The target is a putative transcriptional regulator from Actinomycetes, possibly a single domain of it, and the binder is a 120-residue nanobody. All structures and binding effects described here come from computer prediction, not from experiment.

Target sequence: MRNEVRRLRTEQGWTQVQFAEALGVSRQTVNALETGKYDPSLPLAFRISHLFSIPLETIFFPGEHDSPPTGGKR

Starting nanobody: QVQLQESGGGLVQPGGSLRLSCAASGFTFSENIMNWVRQAPEKGLEWVSAISAGYGYTYYKDSVKGRFTVSRDNAKNTLYLQMNSLKPEDAAQYYCAKPGGGRSGPFAYRGQGTQVTVSS

Folding the sequences together gives this model.
Amino acid sequence: MRNEVRRLRTEQGWTQVQFAEALGVSRQTVNALETGKYDPSLPLAFRISHLFSIPLETIFFPGEHDSPPTGGKR
Amino acid sequence: QVQLQESGGGLVQPGGSLRLSCAASGFTFSENIMNWVRQAPEKGLEWVSAISAGYGYTYYKDSVKGRFTVSRDNAKNTLYLQMNSLKPEDAAQYYCAKPGGGRSGPFAYRGQGTQVTVSS
Repeated sequence: MRNEVRRLRTEQGWTQVQFAEALGVSRQTVNALETGKYDPSLPLAFRISHLFSIPLETIFFPGEHDSPPTGGKR
Repeated sequence: QVQLQESGGGLVQPGGSLRLSCAASGFTFSENIMNWVRQAPEKGLEWVSAISAGYGYTYYKDSVKGRFTVSRDNAKNTLYLQMNSLKPEDAAQYYCAKPGGGRSGPFAYRGQGTQVTVSS
């Protein structure tokens, strides 16, 4: 899943280890998340959203091509 | 220039309480994630707690959860750490920290620290 986690972490000056400790996950989980290889659980995604004080949907972008249908019956 | 000044440390008995303060200046305090870190003898720097900007969500190292409470007063540019039920393993030099811009490494911006000593 494409995301902004690496950018947000590095802008704040955190190492992956320190960031992992704050989130309650392993450094390996942080690395997998930042490389897009891991989809976070919803609780983890909210902990990240809350840490940076920005909306979840500004951090994680699941399936950008899956936009809602335009137009329709109405 | 970033300035951080910790205060409120001291000597307490096990089970006692202390309230640390950190006065901040030289940056927009309300827009920054703020942290408490500590360093005990023969140990490296240890992260203790963080509080987000905006809503003020709080994060704690597992060993201090339920005993420590981080808070901030953005109008006074002050960060606080309420420490209850103190244990000997909590004895350390405590620092408040602003994350750096990346180049200086994490927690490059911190004050002189304040000493917390826990003894019977």

The site covers two stretches of the target. One runs from Arg9 to Ala22, where a Gly13-Trp14-Thr15 loop joins two helices. The other runs along a helix from Arg47 to Phe52 and ends at the loop residue Ser53. Numbering is sequential along each chain and follows no antibody scheme.

In the starting binder, Ile33 of CDR1 rests against target Gln12, Leu51 and Phe52. CDR2 covers the second stretch and CDR3 the first, while framework Trp47 and Lys61 meet target Glu21. Each round is judged against the incumbent, the best design so far, beginning with this one.

Round 1. Is a gain, a loss or no difference predicted from S104E?

Result: A loss. Binder Ser104, in CDR3, has no steady contact with the target, and with glutamate there the nanobody cannot be placed reliably. No lost contact explains this. The starting design remains the incumbent.

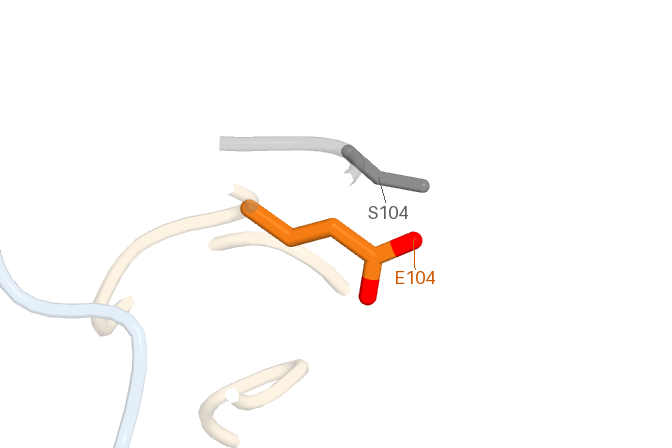
S104E laid onto the incumbent's pose, with the old side chain gray and the new one orange; target residues, blue in close-ups, are too distant to appear here. The close-ups each come from a single predicted structure, whose polar contacts are dashed; the text goes by what most predictions agree on, which may be fewer bonds.

Round 2. Is the variant with S52G and P99A expected to outperform the incumbent at binding?

Result: No, it underperforms. Binder Ser52 in CDR2 lies against target Leu51, and Pro99 in CDR3 against target Gln12. Both replacements remove atoms and loosen the backbone, which may be why no clear binding mode emerges. Neither can be blamed alone.

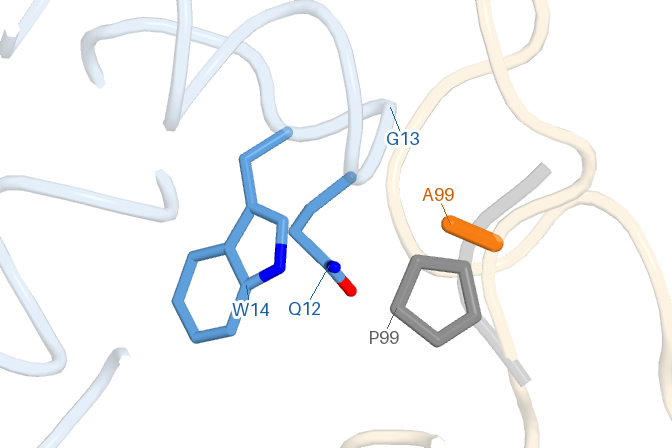
P99A overlaid on the incumbent's pose, with target Gln12, Gly13 and Trp14.

Round 3. Is modelled binding worse or better with Y57L and G100D?

Result: Worse. In CDR2, Tyr57 gives up the aromatic ring of a residue that meets target His50. In CDR3, a charged side chain replaces Gly100, which only grazes target Glu11, Gln12 and Gly13. Either change could account for the variant's uncertain placement.

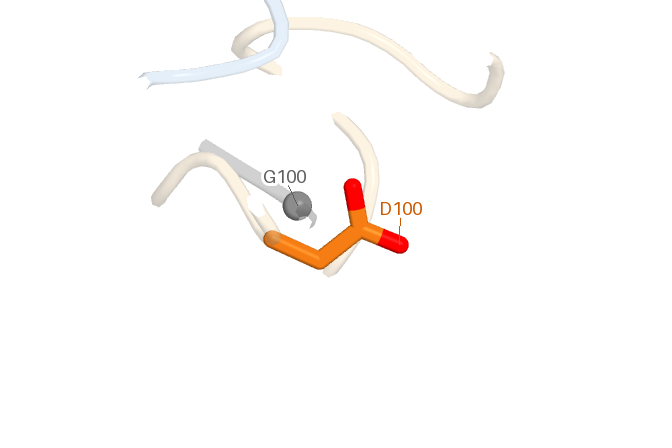
G100D overlaid on the incumbent's pose, with no target residue near enough to draw.

Round 4. Would swapping the incumbent for the Y57T and P106L variant improve predicted binding?

Result: No, it is a setback. Binder Tyr57 contacts target His50, and Pro106 in CDR3 sits against target Trp14, Thr15 and Gln18. The new complex is too uncertain to read. Threonine may be too short to reach the histidine, but the leucine could also contribute.

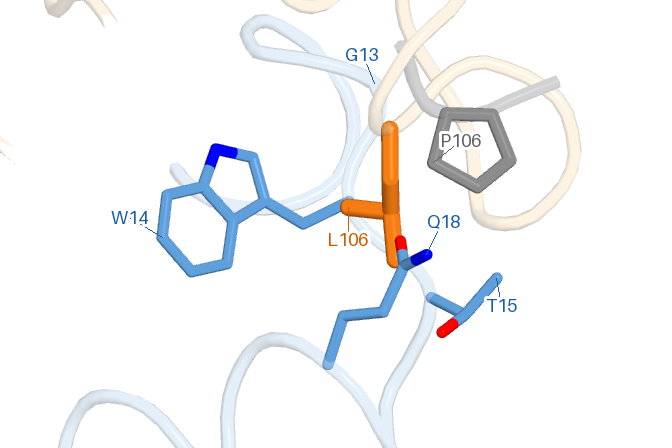
P106L overlaid on the incumbent's pose, with target Gly13, Trp14, Thr15 and Gln18.

Round 5. Do N35I and Y59V bring a computed gain, a loss or no difference?

Result: A loss. Tyr59 in CDR2 leans on target Leu51 and hydrogen-bonds to the target backbone at Arg47 and Leu51, while Asn35 in CDR1 brushes target Trp14. Valine has neither tyrosine's reach nor its hydroxyl, a plausible reason why no dependable pose appears, although N35I is not tested separately.

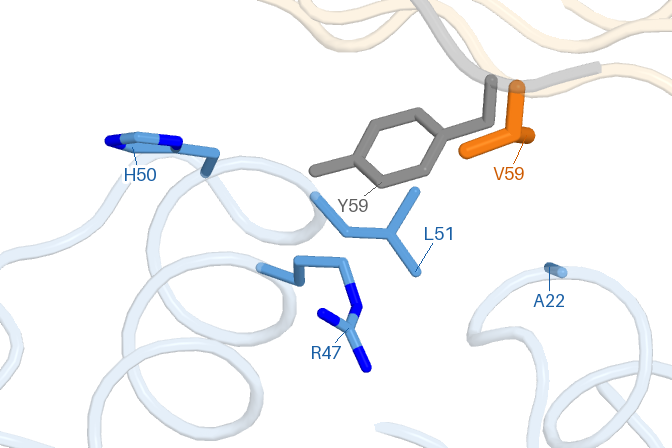
Y59V with target Ala22, Arg47, His50 and Leu51.

Round 6. Does the Y57S variant outperform the incumbent in predicted binding?

Result: No, it underperforms. This time binder Tyr57 changes alone, and the nanobody finds no convincing position. Serine keeps a hydroxyl but drops the ring, suggesting that the contact with target His50 depends on a long, flat side chain.

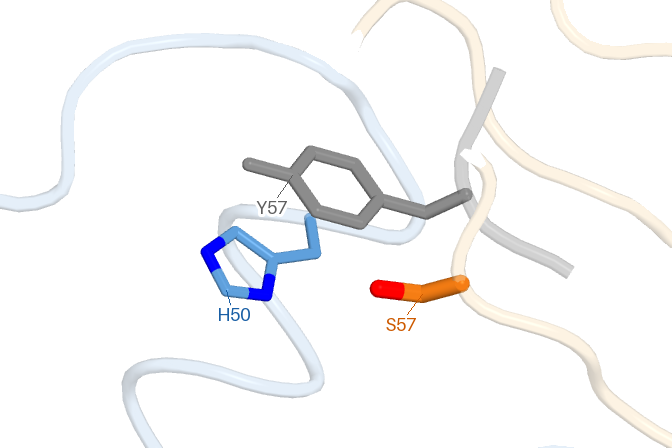
Y57S with target His50.

Round 7. Is binding predicted to be worse or better with A53Q and P106T?

Result: Better. In CDR2, Gln53 keeps alanine's backbone hydrogen bond to target Ser53 and also rests against that residue. In CDR3, Thr106 gives up proline's contacts with target Trp14, Thr15 and Gln18 and makes no steady ones itself.

Elsewhere, binder Asn35 gains a hydrogen bond to target Trp14, and binder Gly105 bonds backbone to backbone with target Gly13. Removing the rigid proline may let CDR3 settle differently, though this round cannot divide the credit. Both changes enter the new incumbent.

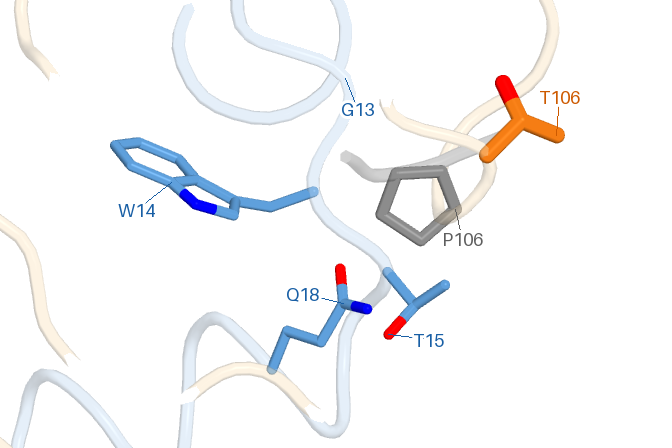
P106T with target Gly13, Trp14, Thr15 and Gln18.

Round 8. Would trading the incumbent for the N35V and S52D variant improve modelled binding?

Result: No, it is a large setback. Valine cannot reproduce a side-chain hydrogen bond from binder Asn35 to target Trp14, and aspartate puts a charge where binder Ser52 meets the nonpolar target Leu51. Both are plausible costs, but there is no trustworthy pose to confirm either.

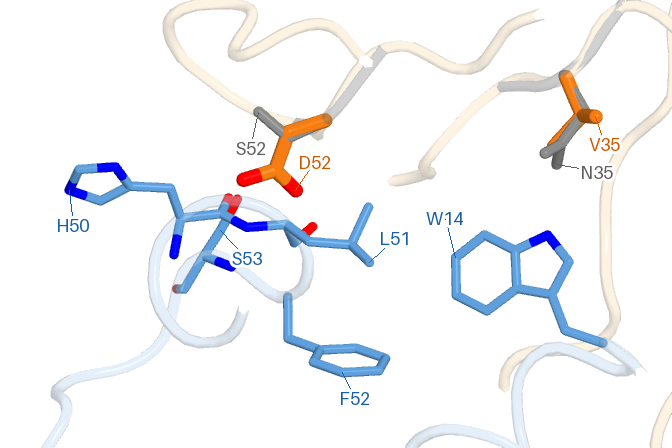
S52D and N35V overlaid on the incumbent's pose, with target Trp14 and His50 through Ser53.

Round 9. Should we expect a gain, a loss or no difference from Y57L and S104I?

Result: A loss. Binder Ile104 presses against target Thr10, Gly13, Trp14 and Thr15, which serine only skims. Binder Leu57 still meets target His50, and binder Gln53 adds a hydrogen bond to target Ser53. However, binder Ile33 loses its contact with target Leu51. That loss or the missing aromatic ring may outweigh the additions, so more contact need not mean a better design.

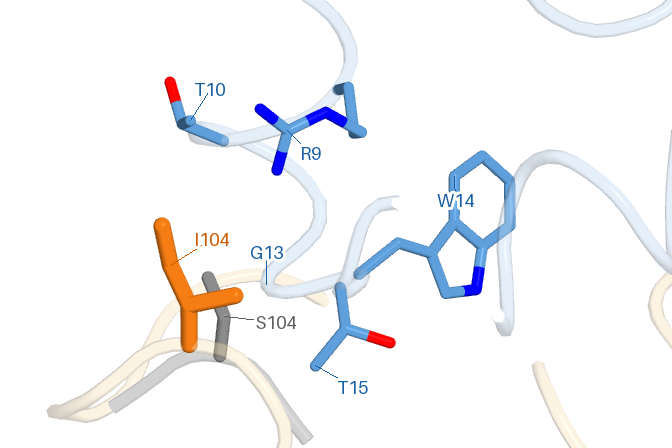
S104I with target Arg9, Thr10, Gly13, Trp14 and Thr15.

Round 10. Is the S52Q and Y57T variant predicted to outperform the incumbent?

Result: No, it underperforms by a wide margin. CDR2 receives a longer side chain beside target Leu51 and a shorter one beside target His50. Crowding at the first and a gap at the second could explain why the binder no longer docks convincingly.

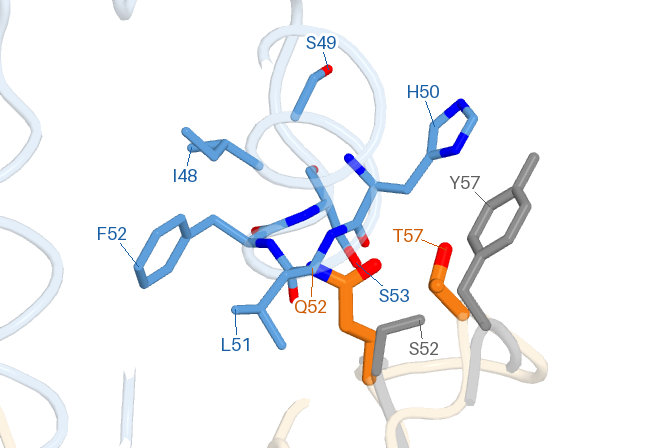
S52Q and Y57T overlaid on the incumbent's pose, with target Ile48 through Ser53.

Round 11. Is computed binding worse or better with N35Q and P99E?

Result: Worse. Binder Gln35 keeps the hydrogen bond to target Trp14 and adds close contact with it, but binder Glu99 hardly reaches target Gln12. Target Gly13 now bonds to the backbone of binder Gly101 and Gly102 instead of Gly105, and binder Phe107 leaves target Trp14 and Gln18. CDR3 seems to have slipped into a less favorable arrangement.

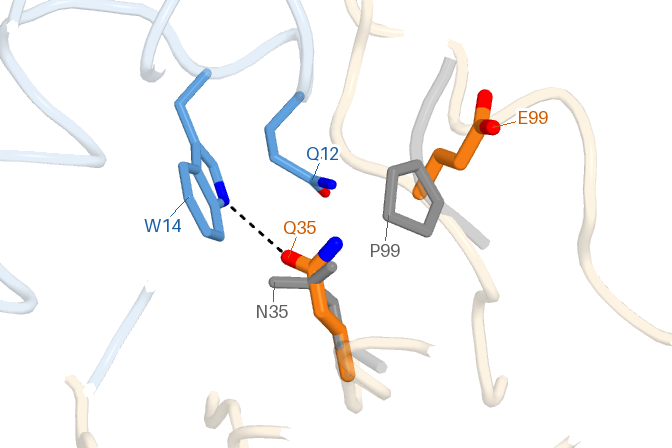
N35Q and P99E with target Gln12 and Trp14.

Round 12. Would replacing the incumbent with the G105L variant improve expected binding?

Result: No, it is a major setback. Gly105 in CDR3 makes the backbone hydrogen bond with target Gly13, and with leucine the complex becomes uncertain. Glycine allows a close approach and unusual backbone angles, and this bond probably needs one or both.

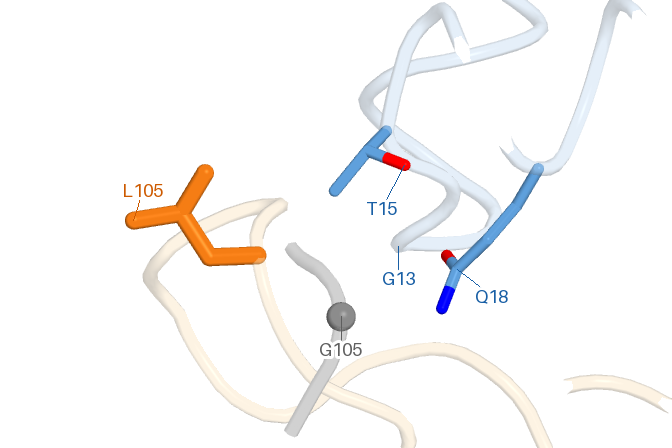
G105L with target Gly13, Thr15 and Gln18.

Round 13. Is the prediction for Y57L with G105L a gain, a loss or no difference?

Result: A large loss. Leucines replace the binder's partners for target His50 and Gly13, and no reliable pose results. Since G105L does similar damage alone, losing the glycine is probably explanation enough, and Y57L offers no rescue.

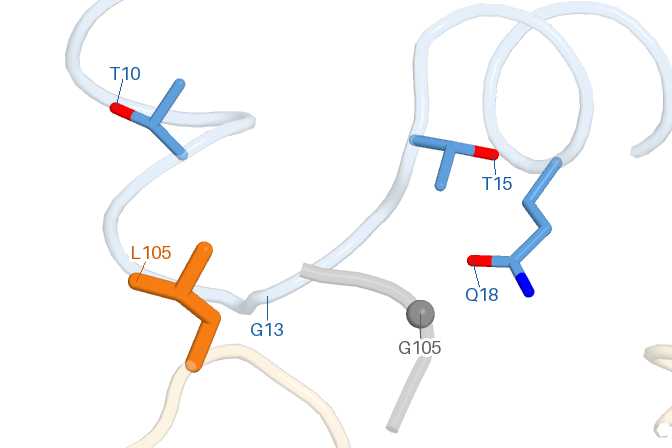
G105L overlaid on the incumbent's pose, with target Thr10, Gly13, Thr15 and Gln18.

Round 14. Does the Q53A variant outperform the incumbent in modelled binding?

Result: Yes, it outperforms. Binder Ala53 gives up glutamine's extra contact with target Ser53 but keeps the backbone hydrogen bond, which apparently needs no long side chain. This variant becomes the incumbent. It differs from the start only by P106T, so that change is a predicted gain in its own right.

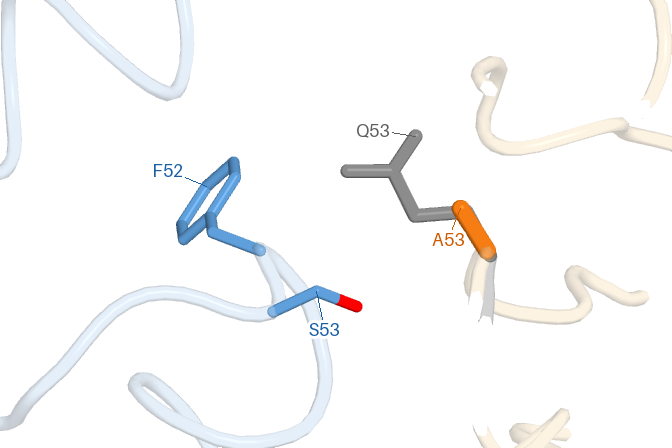
Q53A with target Phe52 and Ser53.

Round 15. Is binding expected to be worse or better with Y59K?

Result: Far worse. Binder Tyr59 lies against target Ala22, Arg47 and Leu51 and hydrogen-bonds to the backbone of the last two. Lysine lacks the flat ring and brings a positive charge near an arginine, which may explain why the variant has no well-defined placement.

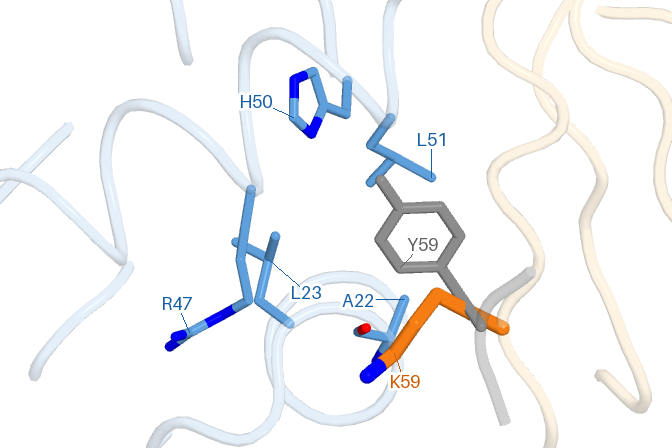
Y59K with target Ala22, Leu23, Arg47, His50 and Leu51.

Round 16. Would swapping the incumbent for the P99G and S104E variant improve computed binding?

Result: Yes, it is an improvement. In the incumbent, binder Ser104 touches target Gly13 and Thr15 and hydrogen-bonds to the backbone of target Trp14. Glu104 keeps the Gly13 contact and exchanges the others for a salt bridge with target Arg9. Binder Gly99 has little of proline's contact with target Gln12, but its neighbor Gly100 gains a backbone-to-backbone hydrogen bond there.

S104E loses in round 1, with binder Pro99 and Pro106 both present, so glutamate may reach the arginine only from a less constrained loop. The separate contributions here are unknown, and both changes carry forward.

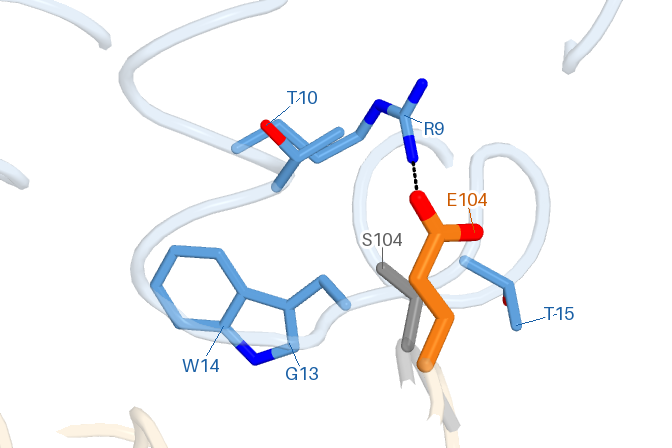
S104E with target Arg9, Thr10, Gly13, Trp14 and Thr15.

Round 17. Does S52T give a predicted gain, a loss or no difference?

Result: A large loss. Threonine adds just a methyl group where binder Ser52 meets target Leu51, yet the nanobody can no longer be positioned with confidence. The spot seems too tight for a branched side chain, and the incumbent stays.

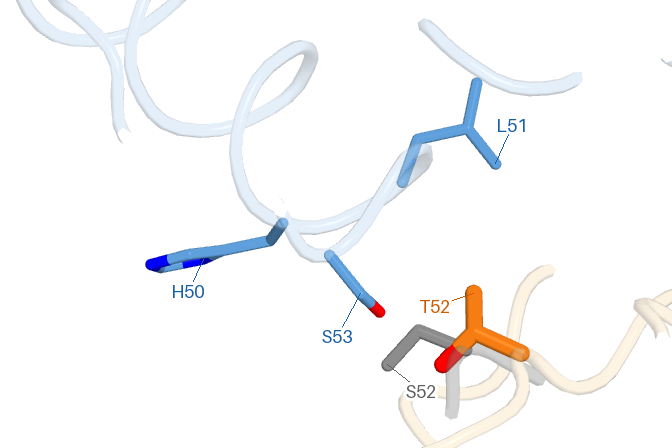
S52T with target His50, Leu51 and Ser53.

The best design overall is the round 16 variant, which differs from the start by P99G, S104E and P106T, all in CDR3. It is predicted to bind far better than the start, and its interface is modelled with confidence.

Final nanobody: QVQLQESGGGLVQPGGSLRLSCAASGFTFSENIMNWVRQAPEKGLEWVSAISAGYGYTYYKDSVKGRFTVSRDNAKNTLYLQMNSLKPEDAAQYYCAKGGGGREGTFAYRGQGTQVTVSS

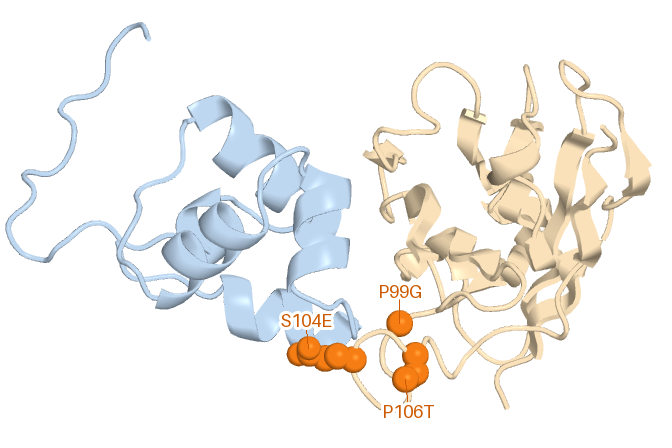
The whole final complex, with the target pale blue, the binder pale orange and the side chains that differ from the start as orange spheres.

What does this target want from a binder? Along the target helix ending at Phe52, the predictions favor aromatic and small residues in CDR2. Binder Tyr57 suits target His50, and binder Tyr59 supplies both a ring and hydrogen bonds to the target backbone. Serine fares best at binder position 52, and alanine beats glutamine at 53.

Around target Trp14, the favored design offers a hydrogen bond from Asn35 and nonpolar surface from Ile33 and Phe107. Framework Trp47 covers target Gln18, Glu21 and Ala22, and framework Lys61 forms a salt bridge with that glutamate. Of these binder positions only 35 is varied, so the others are supported by contacts alone.

In CDR3, the predictions favor a pliable loop without prolines at 99 and 106. Its Gly100 and Gly105 bond to the backbone of target Gln12 and Gly13, and in that setting Glu104 pairs with target Arg9. They argue against bulk at binder position 105, against replacing Ser52 or either interface tyrosine, and against keeping a change merely because it adds contacts.